# Mutating a minibinder against a bacterial chemotaxis protein

An isoleucine on a β-strand lay at the heart of this site on a bacterial chemotaxis protein, offering its backbone to a binder strand and its side chain to a binder helix. All structures and binding effects described here were inferred by computation, and none was observed experimentally.

Target: MRARAAEVSRLFEDGVRSGRITMAALFSADYAPVPGSNPPQFAPPFVAFTDAVLPPVLEGALRLGENVVFCAAVNRDGFLPTHNRKFSQAQGPDPVKNAALSRNRRFFDDRVGLAAGRSTAPFLIQAYRRDMGGGAFATMKDISAPIIVQGRHWGGLRIGYRAETVRLGLERAA

Starting minibinder, 82 residues: DAEKENRIIAFLENELEILLEQVYEKFGVSVILIAQPGDKGDMLLSFDPQQPVSEETYQAVRAFIKENSPGFLRAAEAERNS

Predicted starting complex, target first:
């Protein structure tokens, strides 16, 4: 986990050093809306850069284990500029499909997402229940580590896992 | 030691999964469990309810988590009043 966040930090620092992006652009809060997007998508000045450099790291993380659901970076505002390819589909006319498959360039600023984006701890582990529908639920696990660029905290790299086993009523058997 | 850290993380993830299920079974409350390293080489544990709960339920859940967390995890104060 931390090694992948450090690689992202190096990619961002390399971009700044080479002049492909400035520190000001990388840390910009200028979230220009993408016209016609539903759910809303945004194009801050750094999104083209992250789309160029992140995918090899993010896709590589999916191969870490069978239960890995996603890997993505979020900044301190909970903004996720670049996602895994499977969650970066172009938006179409169905907003339900868009919400499921067009997850890049969106805010995920719920408690889990903001904690991951704002934590400066060496790593952060979060576990929570998610209703999967049909009377089933899953335990979700999220591990994150900070992305640091020239000593400034940018956000965190997240890896989300699904628990292998659904546990129903085990405590009651005792 | 990266290998030792990975084993600790895997252990913690499993323990958090078990604790999460126990909280739900006992109180009907869904929580986010949060673990992170402390500054003394220990682990800090905190939680946040995923739904509104009464102060009484919050404190009961907090006490349960503290009693049923692994011995090397410190029960962390969940932010209730800033």
């Amino acid at each position: 986990m931390r090694a992948r966040a450090a690689e992202v930090s190096r990619l961002f620092e390399d971009g700044v050093r080479s002049g492909r992006i400035t520190m000001a652009a990388l840390f910009s809060a200028d979230y220009a809306p993408v016209p016609g997007s539903n759910p809303p998508q945004f194009a801050p000045p750094f999104v083209a850069f992250t789309d160029a450099v992140l995918p090899p790291v993010l896709e590589g993380a999916l191969r870490l284990g069978e239960n890995v659901v996603f890997c993505a970076a979020v900044n301190r505002d909970g903004f996720l500029p670049t996602h895994n390819r499977k969650f970066s589909q172009a938006q179409g006319p169905d907003p339900v499909k868009n919400a499921a498959l067009s997850r890049n360039r969106r805010f995920f600023d719920d408690r889990v997402g903001l904690a991951a984006g704002r934590s400066t701890a060496p790593f952060l582990i979060q576990a929570y229940r998610r209703d999967m529908g049909g009377g089933a639920f899953a335990t979700m696990k999220d591990i994150s580590a900070p992305i640091i660029v020239q000593g400034r905290h940018w956000g965190g790299l997240r890896i989300g896992y699904r628990a292998e086993t659904v546990r129903l009523g085990l405590e009651r058997a005792a | 030691d990266a290998e030792k850290e990975n084993r600790i993380i895997a252990f913690l993830e499993n323990e958090l999964e078990i604790l999460l299920e126990q909280v739900y079974e006992k109180f009907g409350v869904s929580v986010i469990l949060i673990a992170q390293p402390g500054d003394k080489g220990d682990m800090l544990l905190s939680f946040d309810p995923q739904q509104p709960v009464s102060e009484e339920t919050y404190q009961a859940v907090r006490a349960f988590i503290k009693e049923n967390s692994p011995g090397f995890l410190r029960a962390a104060e969940a932010e209730r009043n800033s």

That isoleucine was target I125. Binder L33 and A35, on strand 1, formed backbone hydrogen bonds with target A127 and I125, while binder I9, L12 and L16, on helix 1, covered the I125 side chain. Around them, binder E5, E17 and D48 formed salt bridges with target R2, K141 and R111, respectively.

All mutations were in the binder. Each mutant was compared with the parent sequence, meaning the best design up to that point.

## E13→K/L20→E/E25→V

Following E13→K/L20→E/E25→V, the complex showed severely impaired predicted binding and could not be modelled reliably. On helix 1, E13 had rested against target K141, and L20 against target A127, Y128 and R129; E25 had no lasting contact. Placing lysine beside lysine and charging a hydrophobic contact were both plausible liabilities.

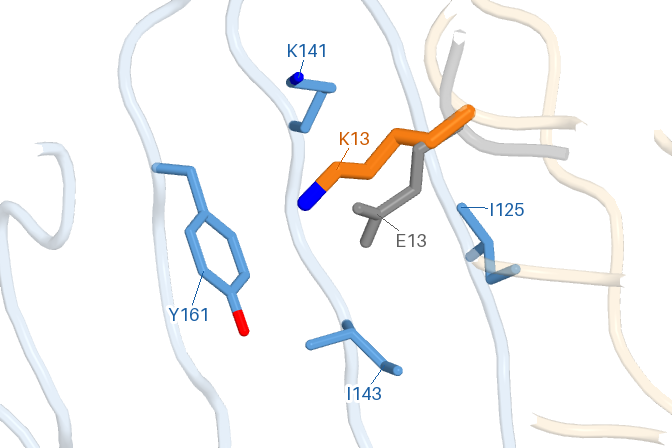
E13→K overlaid on the parent's pose near target I125, K141, I143 and Y161, with the old side chain gray, the new one orange and target residues blue. Throughout, dashed lines are the polar contacts of just the one model drawn; only those that persist from model to model count as bonds in the text.

## L20→K/A35→V

The predicted binding verdict on L20→K/A35→V was much worse, with no dependable placement of the binder. The mutations replaced the leucine against target A127, Y128 and R129 and enlarged a strand residue paired with target I125. Their effects could not be separated.

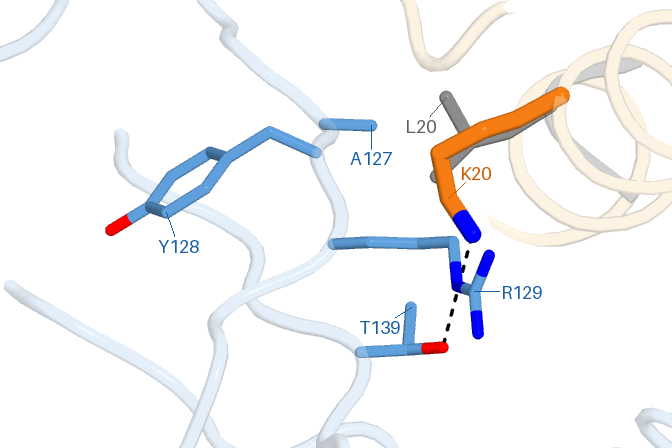
L20→K with target A127, Y128, R129 and T139.

## E25→Y/A35→Q

With E25→Y/A35→Q, the modelled association seemed to deteriorate sharply. Position 25 stayed clear of the target, and Q35 kept the backbone bond to target I125. However, binder E5 and I9 lost target F123, and I9 also lost I125. The long glutamine may have disturbed how helix 1 sat beside the strand.

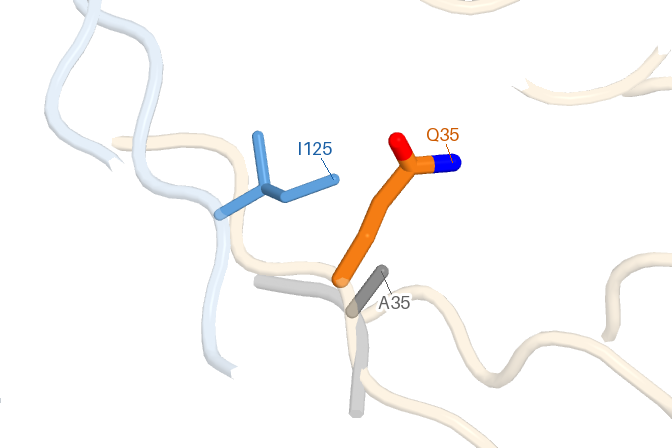
A35→Q with target I125.

## E21→V/S30→E/D48→F

Once E21→V/S30→E/D48→F was introduced, the design became a weaker binder in the prediction. On helix 1, V21 gave up a hydrogen bond to target T139 and only grazed target L168. On strand 2, F48 still touched target R111 but could not form aspartate's salt bridge. Loop residue E30 turned a hydrogen bond with target R129 into a salt bridge, apparently too little compensation.

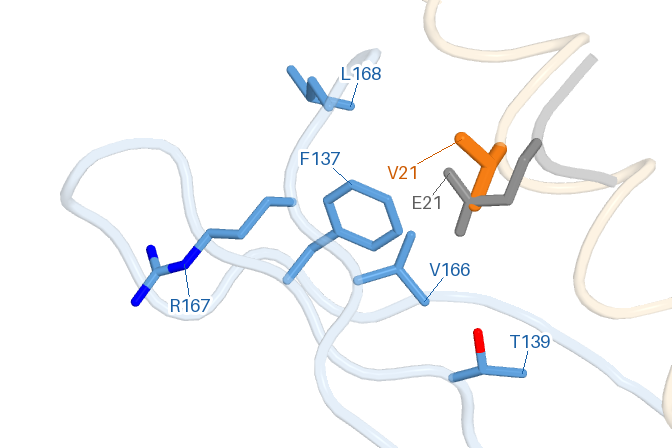
E21→V with target F137, T139 and L168.

## L20→K/P49→M

Compared with the parent sequence, L20→K/P49→M produced far looser predicted binding. K20 still lay against target Y128 and R129, but lost A127 and brought its positive charge close to the arginine. Repulsion in this arrangement was a possible cause. Position 49 had no persistent target contact either way, although removing proline could have altered strand 2.

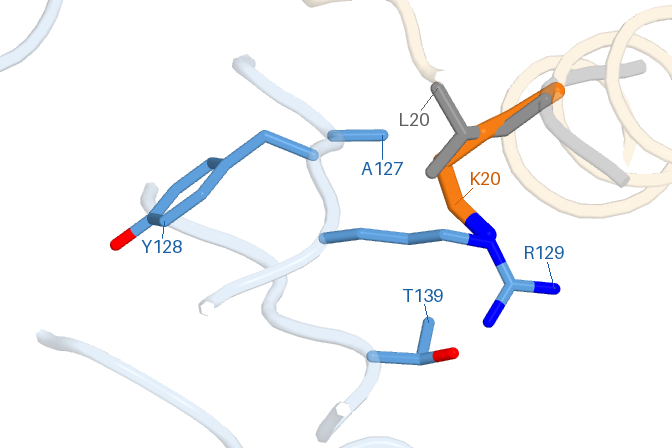
L20→K with target A127, Y128, R129 and T139.

## L33→E/I34→A

The L33→E/I34→A mutant was expected to bind far more weakly than its parent, and its position on the target was unresolved. L33 had paired with the backbone of target A127, and I34 had touched target L124 and Q126. Glutamate and alanine favor strands less than the residues they replaced, so the pairing may have suffered along with the hydrophobic packing.

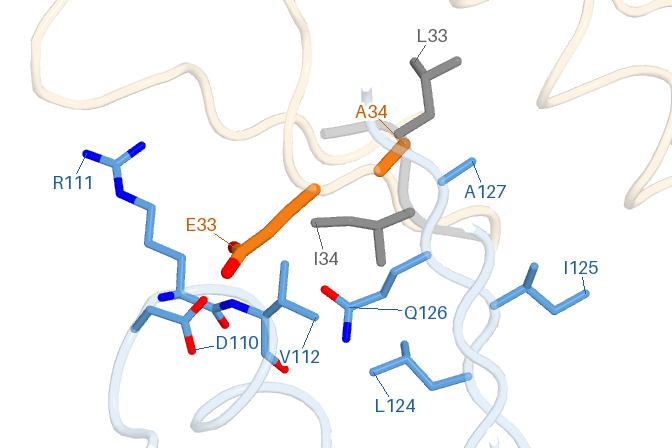
L33→E/I34→A overlaid on the parent's pose near target L124, I125, Q126 and A127.

## E13→M/E21→D

Following E13→M/E21→D, the complex showed improved predicted binding. M13 kept glutamate's contact with target K141 and also reached target D142 and Y161. Methionine's flexible, nonpolar chain probably suited the lysine stem and tyrosine ring. The shorter D21 lost the hydrogen bond to target T139 and merely brushed it. The contacts pointed to M13, though neither mutation was tested alone, and both entered the parent sequence.

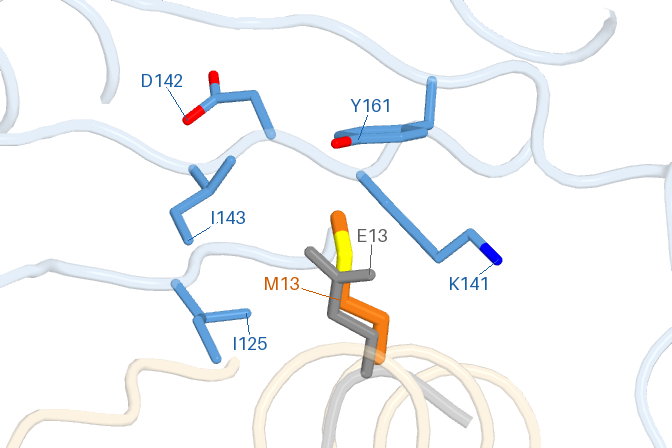
E13→M with target K141, D142 and Y161.

## E5→K/I8→E/I32→M

For E5→K/I8→E/I32→M, the computed binding verdict was much worse. K5 replaced a salt bridge to target R2 with a close approach of like charges, and lost target F123. On strand 1, M32 kept target V112 and Y128 but lost R111. Position 8 remained outside the interface, while neighboring binder I9 lost target I125. The charge reversal was a likely contributor.

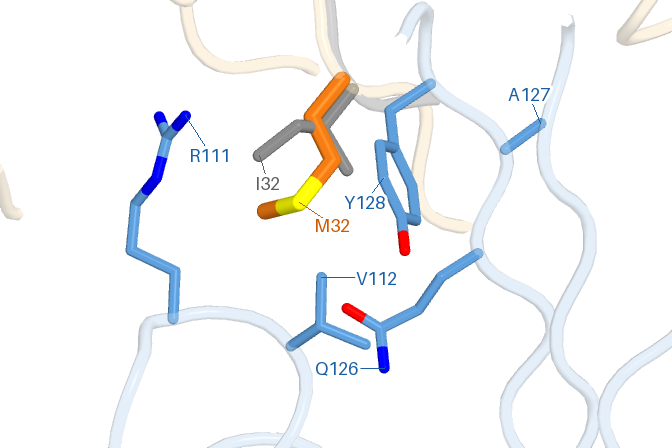
I32→M with target R111, V112 and Y128.

## E5→D/N6→R/Y24→F

With E5→D/N6→R/Y24→F, the predicted association seemed to deteriorate. D5 preserved the salt bridge to target R2 but no longer reached F123, suggesting that length mattered as well as charge. Further along helix 1, F24 leaned on target R129 as tyrosine had. Position 6 did not engage the target with either side chain.

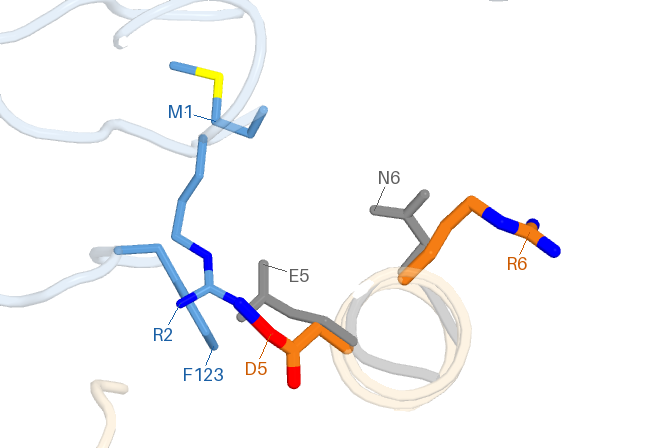
E5→D/N6→R with target M1, R2 and F123.

## I32→F/P37→Q/N81→R

Once I32→F/P37→Q/N81→R was introduced, the design became a weaker binder by prediction. F32 touched the same target residues as isoleucine: R111, V112 and Y128. At the end of strand 1, Q37 kept target P122 but lost F123, whose aromatic ring may have preferred proline's compact, nonpolar surface. Position 81, on helix 2, stayed uninvolved.

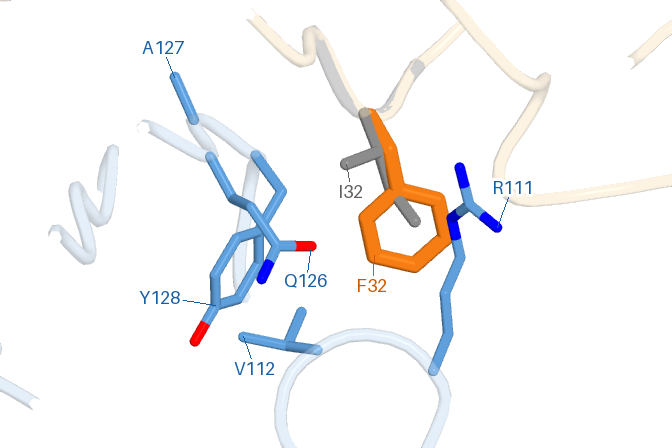
I32→F with target R111, V112 and Y128.

## L20→K/I34→R/A35→V

Compared with the parent sequence, L20→K/I34→R/A35→V produced tighter predicted binding, and all three mutations were carried forward. In this parent, I34 had touched only target L124. R34 lay along target A115, L124 and Q126 and hydrogen-bonded to Q126 and the R111 backbone, using both its nonpolar stem and its polar tip. V35 kept the backbone bond to target I125. K20 kept target Y128 but left A127 and R129 for a hydrogen bond with T139.

L20→K/A35→V had fared very badly on the starting design, so context mattered. R34 was an attractive explanation, but the inherited M13 and D21 also distinguished the two mutants.

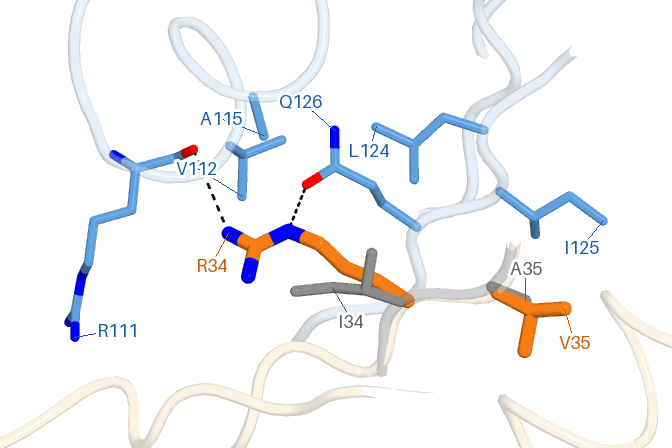
I34→R/A35→V with target R111, A115, L124, I125 and Q126.

## M13→R/L33→Y/R34→E

The M13→R/L33→Y/R34→E mutant was expected to bind much more weakly than its parent, and no trustworthy complex emerged. M13 had lain against target K141, I143 and Y161, where arginine risked repulsion by the lysine. Glutamate could not donate R34's hydrogen bond to the target R111 backbone, and tyrosine added bulk where L33 paired with target A127. Any of these could have contributed.

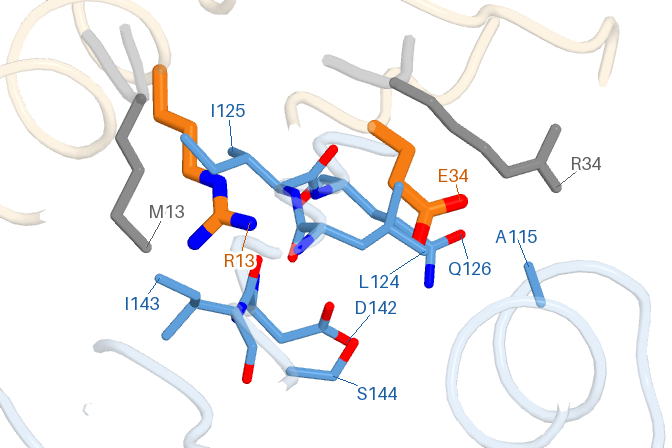
R34→E/M13→R overlaid on the parent's pose near target A115, L124, Q126 and I143.

## L33→V/E79→G

Following L33→V/E79→G, the complex showed impaired predicted binding. V33 kept the backbone bond to target A127 and added packing against it. Other small contacts appeared, although binder E5 lost target F123. The interface offered no clear explanation. Position 79 did not engage the target, but glycine could have destabilized helix 2.

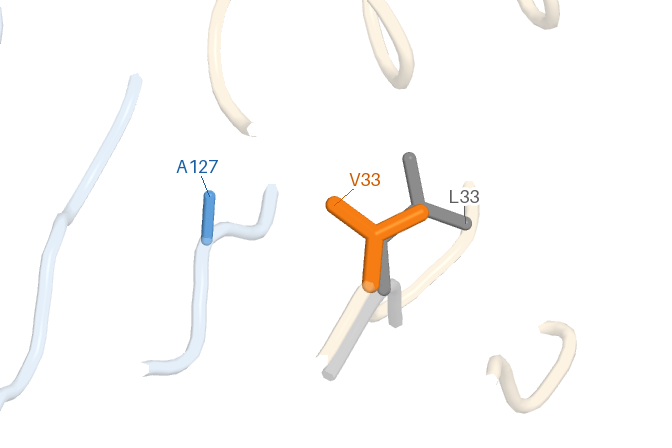
L33→V with target A127.

## E5→Y/E79→H

The predicted binding verdict on E5→Y/E79→H was worse. Y5 stayed against target F123 but forfeited the salt bridge to target R2, and position 79 remained away from the interface. An aromatic ring seemed a poor exchange for the charge pair, even with binder D48 regaining its salt bridge to target R111.

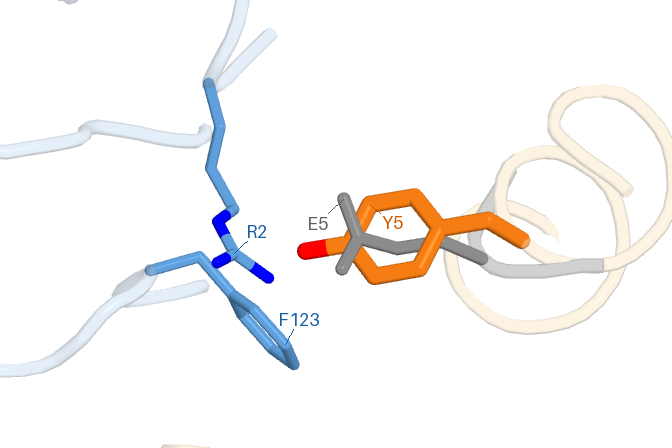
E5→Y with target R2 and F123.

## L16→Q/F72→M/A75→V

With L16→Q/F72→M/A75→V, the modelled association seemed to deteriorate. L16 had covered target I125 and A127. Q16 kept I125 and hydrogen-bonded to its backbone but lost A127, plausibly a poor trade on a nonpolar patch. Positions 72 and 75, on helix 2, had no lasting target contacts, though they might have affected the fold.

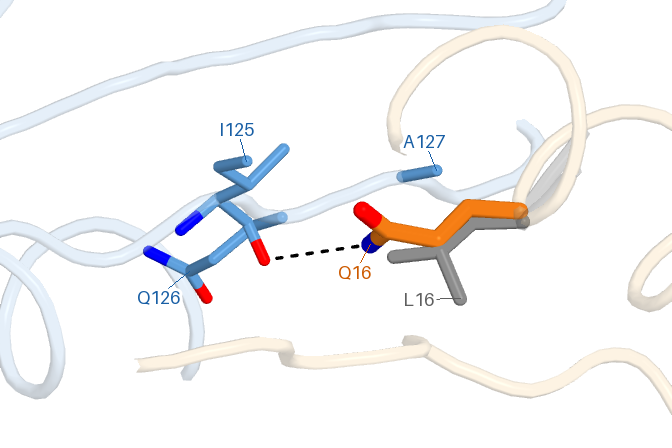
L16→Q with target I125, Q126 and A127.

## I9→A/S30→R/R74→W

Once I9→A/S30→R/R74→W was introduced, the design became a far weaker binder in the prediction. I9 had nestled among target F123, I125 and I143, whereas alanine lost F123 and scarcely reached the isoleucines. R30 still touched target R129 but replaced serine's hydrogen bond with a nearby like charge. Position 74 stayed outside the interface. Lost packing and repulsion probably both contributed.

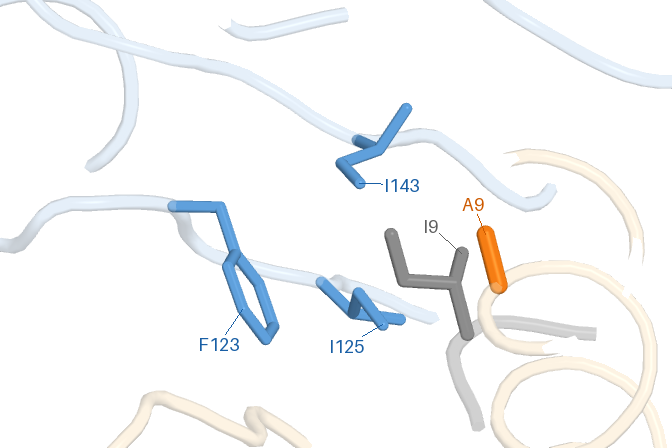
I9→A with target F123, I125 and I143.

## M13→D/A75→E

Compared with the parent sequence, M13→D/A75→E produced looser predicted binding. D13 formed a salt bridge with target K141 and hydrogen bonds with K141 and Y161, but lost methionine's contact with target I143. Position 75 did not engage the target. Nonpolar coverage here seemed worth more than the new polar bonds.

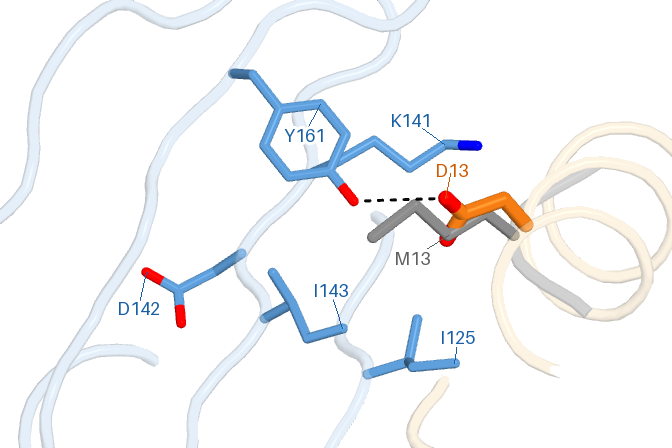
M13→D with target I125, K141, I143 and Y161.

## The best design and what the predictions favored

The best design carried E13→M/L20→K/E21→D/I34→R/A35→V. It was predicted to bind far better than the starting design, with a confidently modelled interface.

Final sequence: DAEKENRIIAFLMNELEILKDQVYEKFGVSVILRVQPGDKGDMLLSFDPQQPVSEETYQAVRAFIKENSPGFLRAAEAERNS

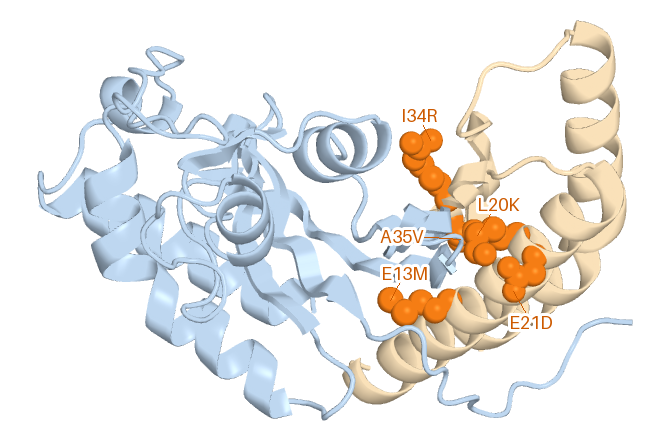
The whole final complex, with the target pale blue, the binder pale orange and side chains that differ from the start as orange spheres.

Every mutant combined mutations, so preferences at single positions remained inferences. The predictions favored a binder strand paired through positions 33 and 35 with target A127 and I125, with leucine at 33 and a small side chain, alanine or valine, at 35. Between them, arginine at 34 supplied both packing and hydrogen bonds near target Q126 and R111. Binder I32 and P37 flanked this segment with nonpolar contacts.

On helix 1, the predictions favored substantial hydrophobic side chains at 9, 12, 13 and 16, covering target F123, I125, A127, I143 and Y161. At the rim, they favored glutamate at 5, which reached both target R2 and F123. Binder E17, never mutated, kept its salt bridge to target K141. Lysine at 20 was accepted only alongside M13, D21, R34 and V35, where it bonded to target T139.

The changes to avoid were shrinking the hydrophobic contacts or making them polar, putting alanine or glutamate at 34, and pointing positive charges at target R2, R129 or K141.